The starting design was a nanobody (VHH) set against a GIY-YIG domain-containing protein from Bacteria candidate phyla, which it met with all three CDR loops and part of its framework.

Starting design: EVQLVESGGGLVQPGGSLTLSCAASGFTLSSYFSAWYRQAPGKKRELVAGVLRSGRKHYMDSVKGRFTISRDNAKNSVYLQMNSLRAEDTAVYYCAAISLYPNGSDYWGQGTLVTVSS

Target: MYNIYVLISLSDFRLYIGISEDVDKRLNQHNSGYVLATKNRRPFKLLYYECYSELSDAKRREKYLKGGKGHNELKIQIQDALIKNNYKFI

Computed backbone of the complex, before any changes:
């Protein structure tokens, strides 16, 4: 199973979106500094993930969520989690 | 009941030192991201330092080499040793215990004021 996961940085309160087969392991990799793209934004909290059986479907979803329209729809979809975790509103 | 209680804030001259303490009750602090945040008037709350469940420590760039976070699991407490204090370190400092997963609770202290002034 392929997971699209959404993290929030506890340092800058901005989001990060990625794909993994094991979200728990991947979160630990982010927080251990093994991921160059997120090393300077540590630590991270997991807010949300969704599962796909096919990698191509997961990649299409990731691309959509990283675009402007998809990103705005995600903010509405998980708005309560974002508010609870101070997403850019503090 | 669940509480985080900060202590150790106060007035200090530039270059001085303070130790902040945070005692947790009603839960196990080491199961959380145990952290110190600060907020100066008119500014956003910012992460100063934290320690993960694994023991891995994180510091904001401006405090690296000056501040040291430690957690004493036997006392269910987290500490922030602040050395070489500067005027820009003036803020209310908050202890926090933050779950890194959905459905976990986050806990915050009431804050302790640190003022660095000559």
């Amino acid at each position: 199973m392929y997971n699209i996961y959404v993290l929030i940085s506890l340092s800058d309160f901005r989001l990060y979106i990625g794909i993994s087969e094991d979200v728990d392991k991947r979160l630990n990799q982010h927080n251990s500094g093994y991921v160059l793209a997120t090393k300077n934004r540590r630590p991270f909290k997991l807010l949300y993930y969704e599962c796909y059986s096919e990698l191509s479907d997961a990649k299409r979803r990731e691309k959509y969520l990283k675009g402007g329209k998809g990103h705005n729809e995600l903010k509405i979809q998980i708005q309560d989690a974002l508010i609870k975790n101070n997403y850019k509103f503090i | 009941e669940v509480q985080l209680v900060e202590s150790g804030g106060g007035l200090v001259q530039p270059g001085g030192s303070l130790t902040l303490s945070c005692a947790a009750s009603g839960f196990t602090l080491s199961s959380y991201f145990s952290a110190w945040y600060r907020q100066a008037p008119g500014k956003k709350r910012e992460l100063v330092a934290g320690v993960l469940r694994s023991g891995r420590k994180h510091y904001m760039d401006s405090v690296k080499g000056r501040f040291t976070i430690s957690r004493d699991n036997a006392k269910n407490s987290v500490y922030l040793q602040m050395n070489s204090l500067r005027a820009e370190d003036t803020a209310v400092y908050y202890c926090a215990a933050i779950s890194l997963y959905p459905n976990g609770s986050d806990y915050w202290g009431q804050g302790t004021l640190v003022t660095v002034s000559s």

Every structure and binding outcome here came from computation, with nothing measured by experiment. Residues are numbered sequentially along each chain, not by an antibody scheme.

In the binder's CDR3, L100 made a backbone-to-backbone hydrogen bond with target L46, and P102 rested against target L46 and L47. Binder Y101 reached a helix, where it hydrogen-bonded to target D24 and lay against target L27. Target K45 had contact with binder L100, a hydrogen bond to the backbone of binder S99 and a salt bridge with binder D106.

Elsewhere, binder F33 in CDR1, L47 in the framework and H58 in CDR2 gathered around target P43. H58 also engaged target R42, while binder R56 leaned on target S32. Target L10 lay against binder F33, and its backbone was hydrogen-bonded to binder Y37. This was the first working design, and each mutant was compared with the working design of the moment.

The first mutant, P102L in CDR3, gave a predicted loss. Leucine kept the proline's contacts with target L46 and L47 and extended to Y49. However, hydrogen bonds disappeared between binder Y37 and target L10, binder S99 and target K45, and binder Y101 and target D24. The larger residue may have gained its reach by shifting how the binder sat.

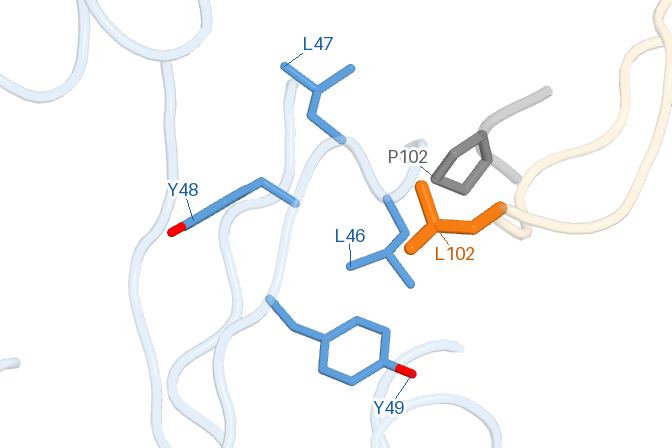
P102L beside target L46, L47 and Y49, with the old side chain in gray, the new one in orange and target residues in blue. These views use one predicted model apiece and draw its polar contacts as dashes; the description keeps to bonds found in a majority of the models.

Y101R, also in CDR3, was far inferior by the score. Arginine formed a salt bridge with target D24 in place of the tyrosine's hydrogen bond, but gave up the contact with target L27. A tyrosine can serve an acid with its hydroxyl and a leucine with its ring, and the charge pair apparently could not replace that combination.

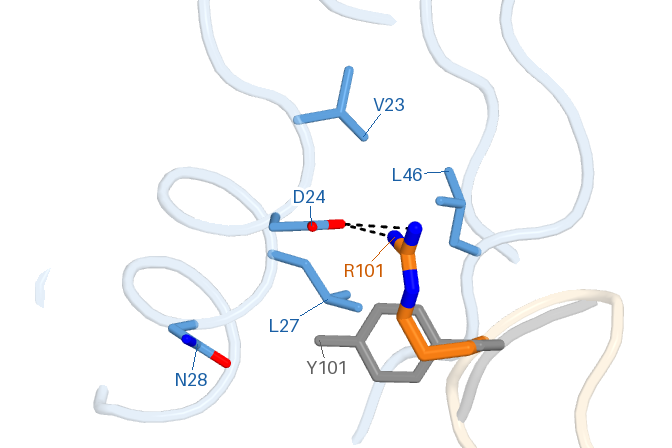
Y101R among target D24, L27, N28 and L46.

In CDR2, H58Y brought a predicted loss. Both rings lay against target R42 and P43, but the hydrogen bond moved from the backbone of R42 to that of target N31. The longer, hydroxyl-tipped side chain may have fitted less comfortably, although the contacts gave no clear cause.

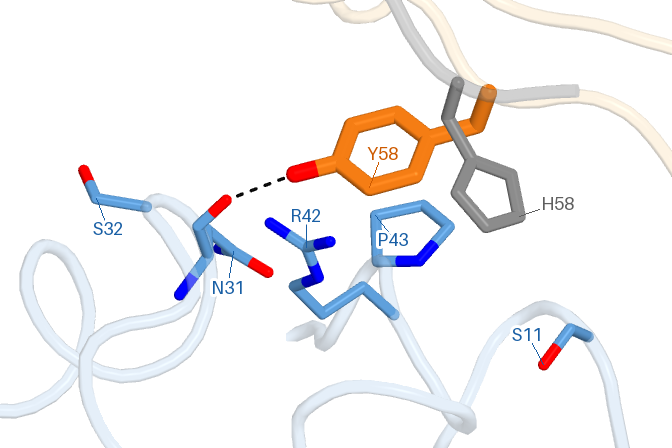
H58Y with target N31, R42 and P43.

The CDR2 swap R56N was inferior by the score. It removed a positive charge from beside target R42, but the shorter asparagine only grazed target S32, and binder Y37 lost its hydrogen bond to target L10. The arginine's reach seemed to be worth more than any relief from charge repulsion.

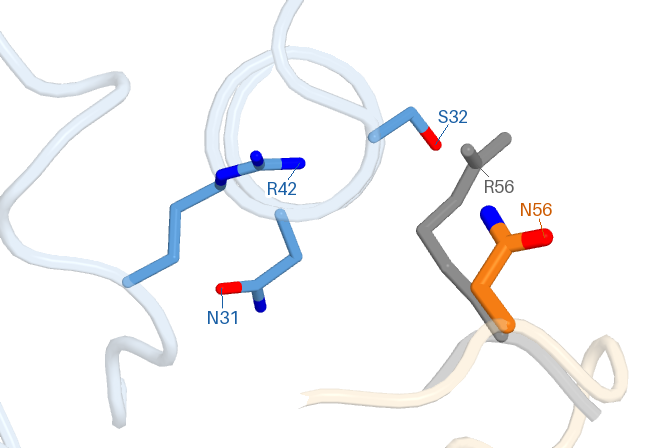
R56N near target N31, S32 and R42.

L100R in CDR3 left the score about level, and it was not kept. Arginine made only faint contact with target K45 and lacked the backbone bond to target L46, while binder Y101 let go of target D24 and L27. New contacts may have compensated: binder R45 met target F89, binder L52 met target P43, and the backbone of binder P102 bonded to target N85. Binder R56 also no longer sat close to the like charge of target R42.

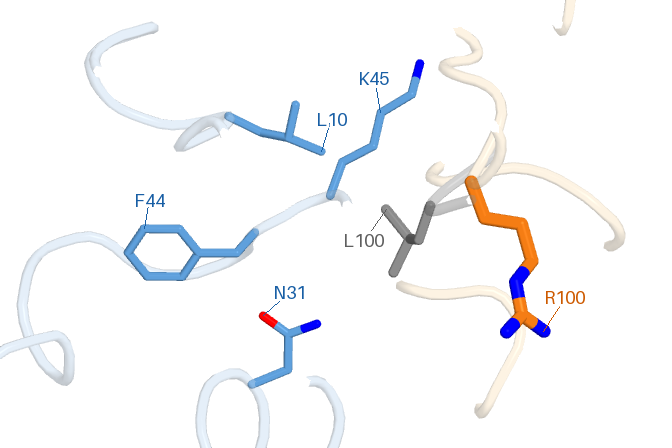
L100R with target L10, N31, F44 and K45.

H58F produced a predicted gain and became the working design. Phenylalanine stayed against target R42 and P43 while giving up the histidine's hydrogen bond to the R42 backbone. A nonpolar aromatic face suits a proline ring and the aliphatic part of an arginine, and it is cheaper to remove from water than histidine. That probably outweighed the missing bond.

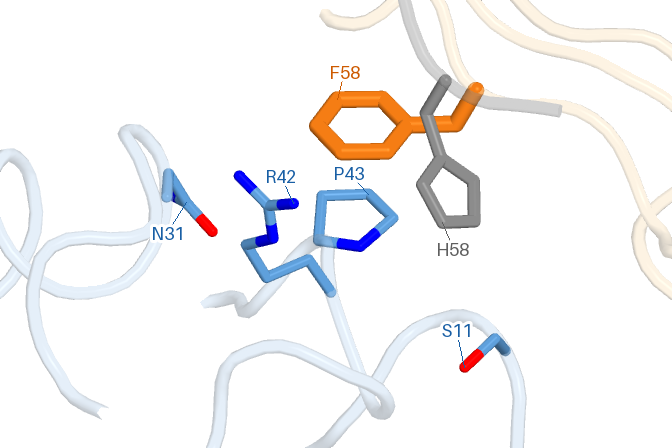
H58F beside target R42 and P43.

On the new working design, L52F in CDR2 caused a large predicted loss. Leucine had only brushed target N31 and P43, and phenylalanine pressed against both. Meanwhile binder F33 and Y37 lost their hold on target L10, and binder L47 moved from target S11 to P43. Filling this space appeared to pull the binder away from the target's L10 loop.

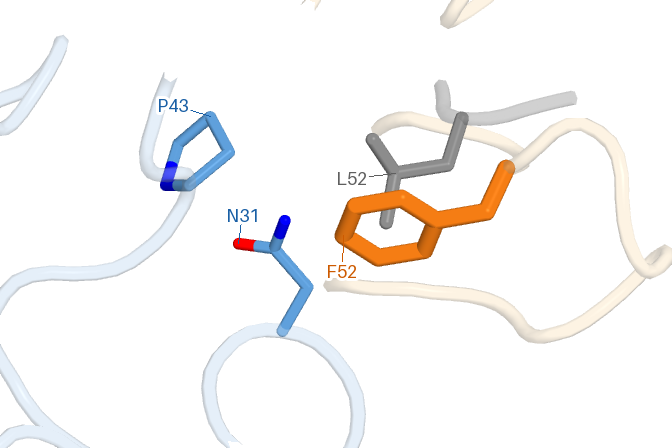
L52F next to target N31 and P43.

Y101R, now alongside F58, was again far inferior by the score. Tyrosine had hydrogen-bonded to target D24 and nestled against both D24 and L27. Arginine offered only a salt bridge to D24, which again suggested that the ring's fit against the helix mattered more than complementary charge.

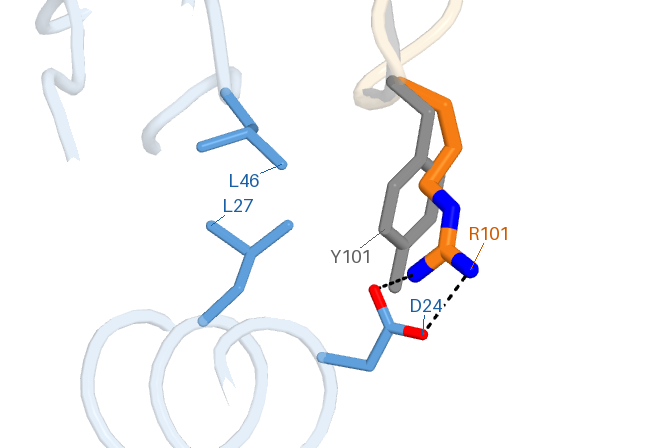
Y101R with target D24, L27 and L46.

A large predicted loss followed F58K. The ring's close contact with target R42 and P43 gave way to glancing contact with N40 and R42, and binder R56 came off target S32. Lysine has no flat face to lay on a proline, and its positive charge was probably unwelcome near target R42.

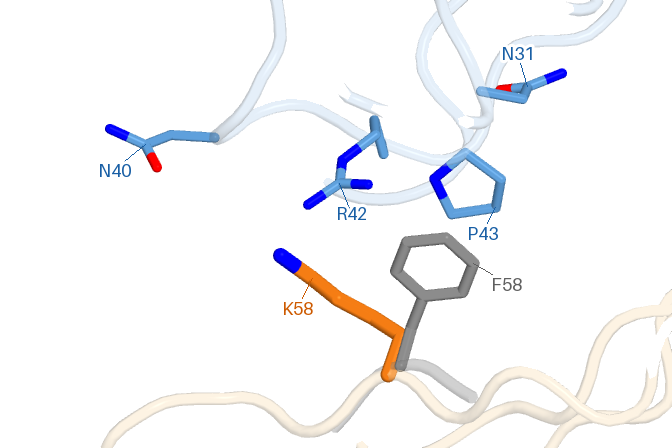
F58K near target N40, R42 and P43.

F58W was far inferior to the working design by the score. Tryptophan kept target R42 and P43, added S11 and hydrogen-bonded to the R42 backbone, and binder L52 gained contact with target N31. Yet binder Y37 and I98 both lost target L10, and binder L47 lost target S11. The bigger ring seemed to win its own contacts at its neighbours' expense.

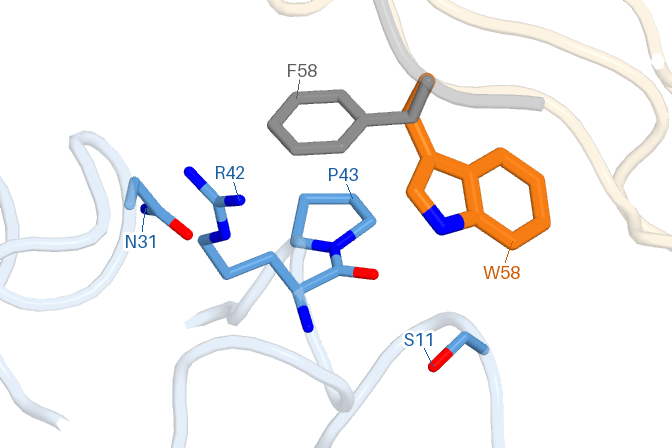
F58W among target S11, N31, R42 and P43.

P102L, repeated with F58 in place, gave a predicted loss. Leucine again added target Y49 to L46 and L47. Binder Y37 and I98 parted from target L10, and the binder's own L47 slid from target S11 to P43. As before, extra bulk in CDR3 appeared to disturb other parts of the interface.

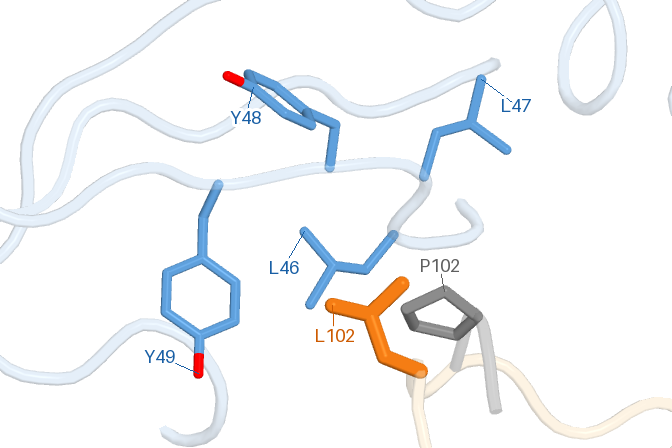
P102L against target L46, L47, Y48 and Y49.

The mutant L100F showed a large predicted loss. The backbone bond to target L46 survived, but the side chain switched from target K45 to F44. Binder Y101 gained contact with target L46, and binder R56 lost target S32. A rigid ring may be harder to accommodate here than leucine or a flexible arginine, though these modest changes did not explain the size of the loss.

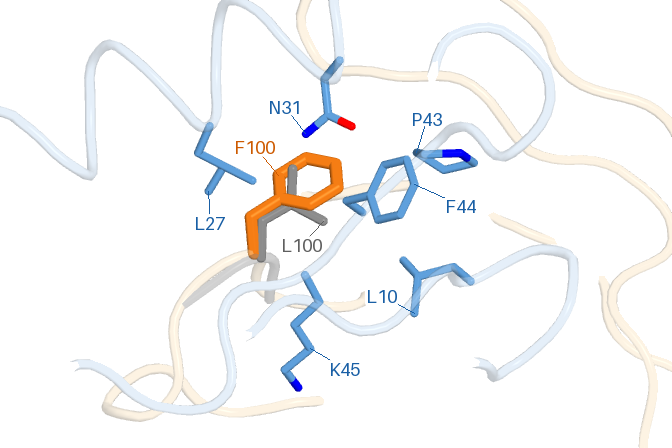
L100F with target P43, F44 and K45.

D106N in CDR3 was superior by the score and joined H58F in the working design. The aspartate's salt bridge with target K45 became hydrogen bonds from asparagine to target K45 and N85, and the backbone of binder Y101 gained a bond to K45. An amide can both donate and accept hydrogen bonds, and this wider network plausibly suited the site better than the charge pair did.

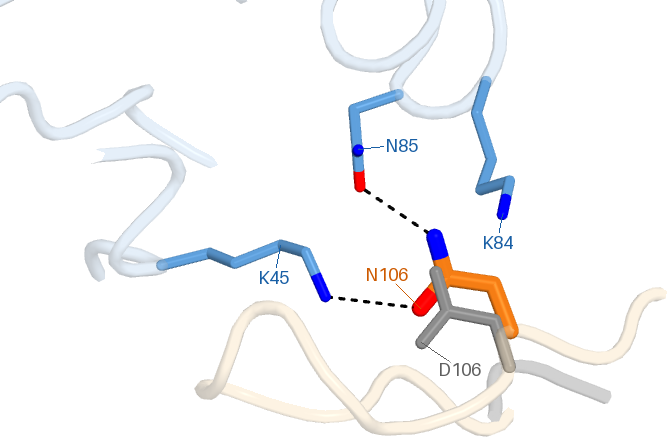
D106N beside target K45, K84 and N85.

With both swaps carried forward, P102L was once more inferior by the score. Leucine reached target Y49 as well as L46 and L47. This time the contacts with target L10 held, but binder Y101 lost its hydrogen bond to target D24. Proline restricts the backbone, so it may have helped to position the adjacent tyrosine.

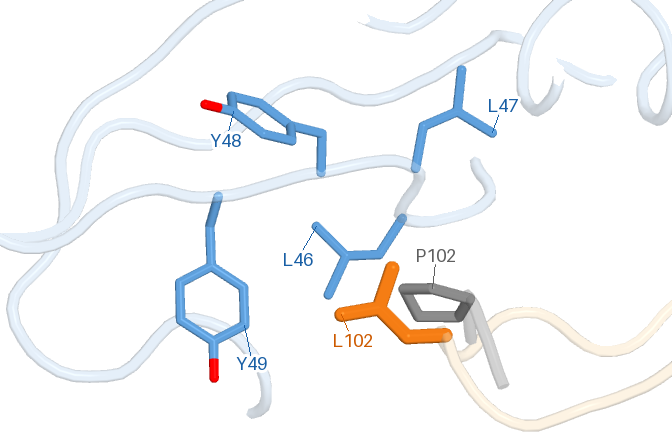
P102L alongside target residues L46 through Y49.

S105N in CDR3 made no appreciable difference to the score, so serine stayed. The serine had no lasting contact with the target, and asparagine merely skimmed target K84. This position seemed too peripheral for an exchange of small polar residues to matter.

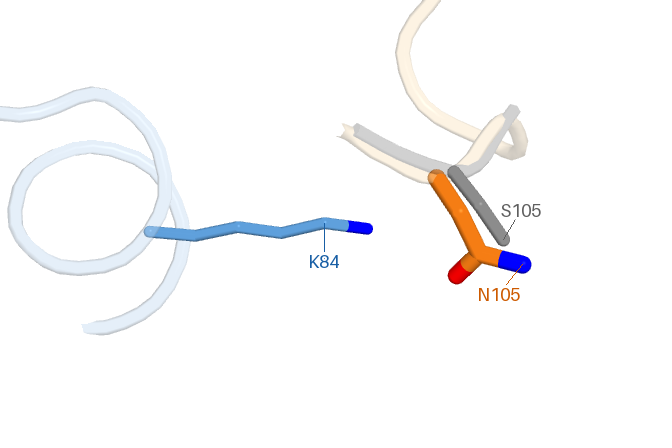
S105N near target K84.

Y101R on the doubly swapped design resulted in a predicted loss. The tyrosine's contacts with target D24 and L27 vanished, along with its backbone bond to target K45. Arginine formed no salt bridge here and lay only loosely by target K45 and L46. Losing the ring's contact with L27 was common to every version of this mutant and was a likely part of the cost.

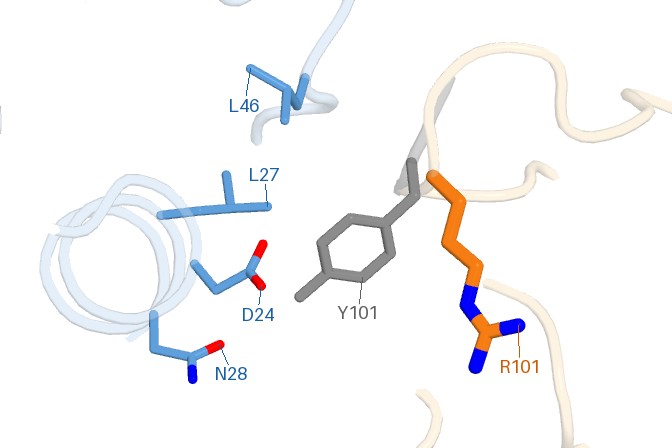
Y101R shown with target D24, L27, N28 and L46.

P102V was inferior by the score. Valine contacted target L46, L47 and Y49 and added a backbone-to-backbone bond with L46, but binder Y101 lost both its hydrogen bond and its packing with target D24. Since valine and leucine each added contacts and still fell short, the proline's value probably lay in the shape it gave the loop.

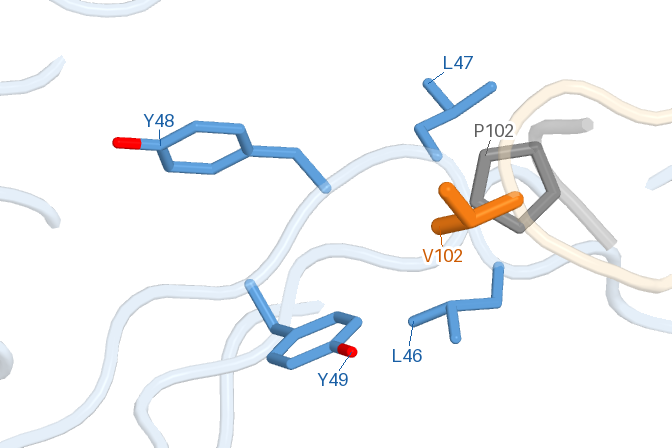
P102V beside target L46, L47 and Y49.

F58W, repeated with N106 present, gave a predicted loss. Tryptophan lay against target S11 and P43 and bonded to the backbone of target R42, but gave up the phenylalanine's packing against R42. No contacts were lost elsewhere this time, so displaced neighbours could not be the whole explanation. The larger ring may simply have matched this surface less well.

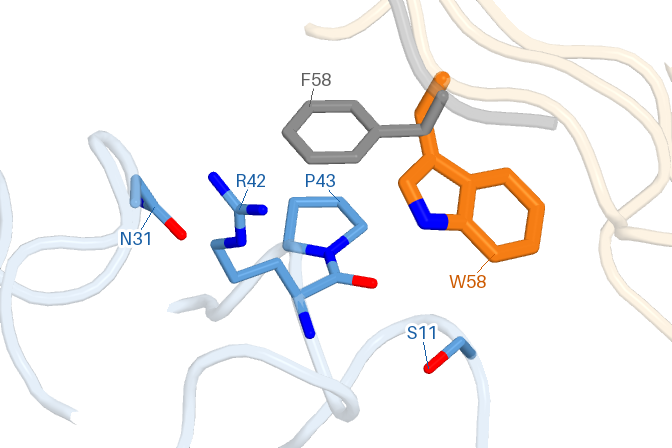
F58W with target S11, R42 and P43.

The best design overall was H58F/D106N. It was far superior to the starting design by the score, and its interface was predicted with confidence.

Final design: EVQLVESGGGLVQPGGSLTLSCAASGFTLSSYFSAWYRQAPGKKRELVAGVLRSGRKFYMDSVKGRFTISRDNAKNSVYLQMNSLRAEDTAVYYCAAISLYPNGSNYWGQGTLVTVSS

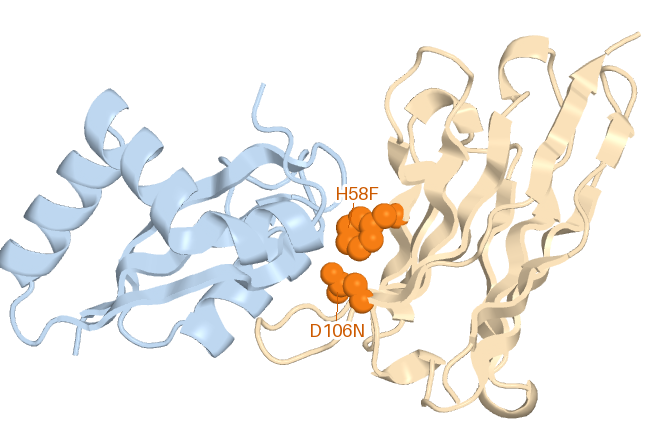
The whole final complex, with the target in pale blue, the binder in pale orange and the H58F/D106N side chains as orange spheres.

The predictions favored a binder that held the target's loops at L10 and P43 together with its K45 to L47 strand and the helix bearing D24 and L27. Over target R42 and P43, they favored a plain aromatic ring at binder position 58, with phenylalanine ahead of histidine, tyrosine, tryptophan and lysine. At binder 106 they preferred a neutral amide, linking target K45 and N85, to an acid. Elsewhere in CDR3 they favored tyrosine at 101, spanning target D24 and L27, and proline at 102 against the strand. Binder 100 accepted leucine or arginine but not phenylalanine, and binder 56 did better with the reach of arginine than with asparagine.

The changes to avoid, by these predictions, were extra bulk at binder 52, 58 or 102 and a positive charge in place of the ring at 58 or 101. Several inferior mutants gained local contacts while loosening the hold of binder F33, Y37 or I98 on target L10. The swaps with a predicted gain in binding changed a side chain's chemistry, kept roughly its size and shape, and left the surrounding contacts intact.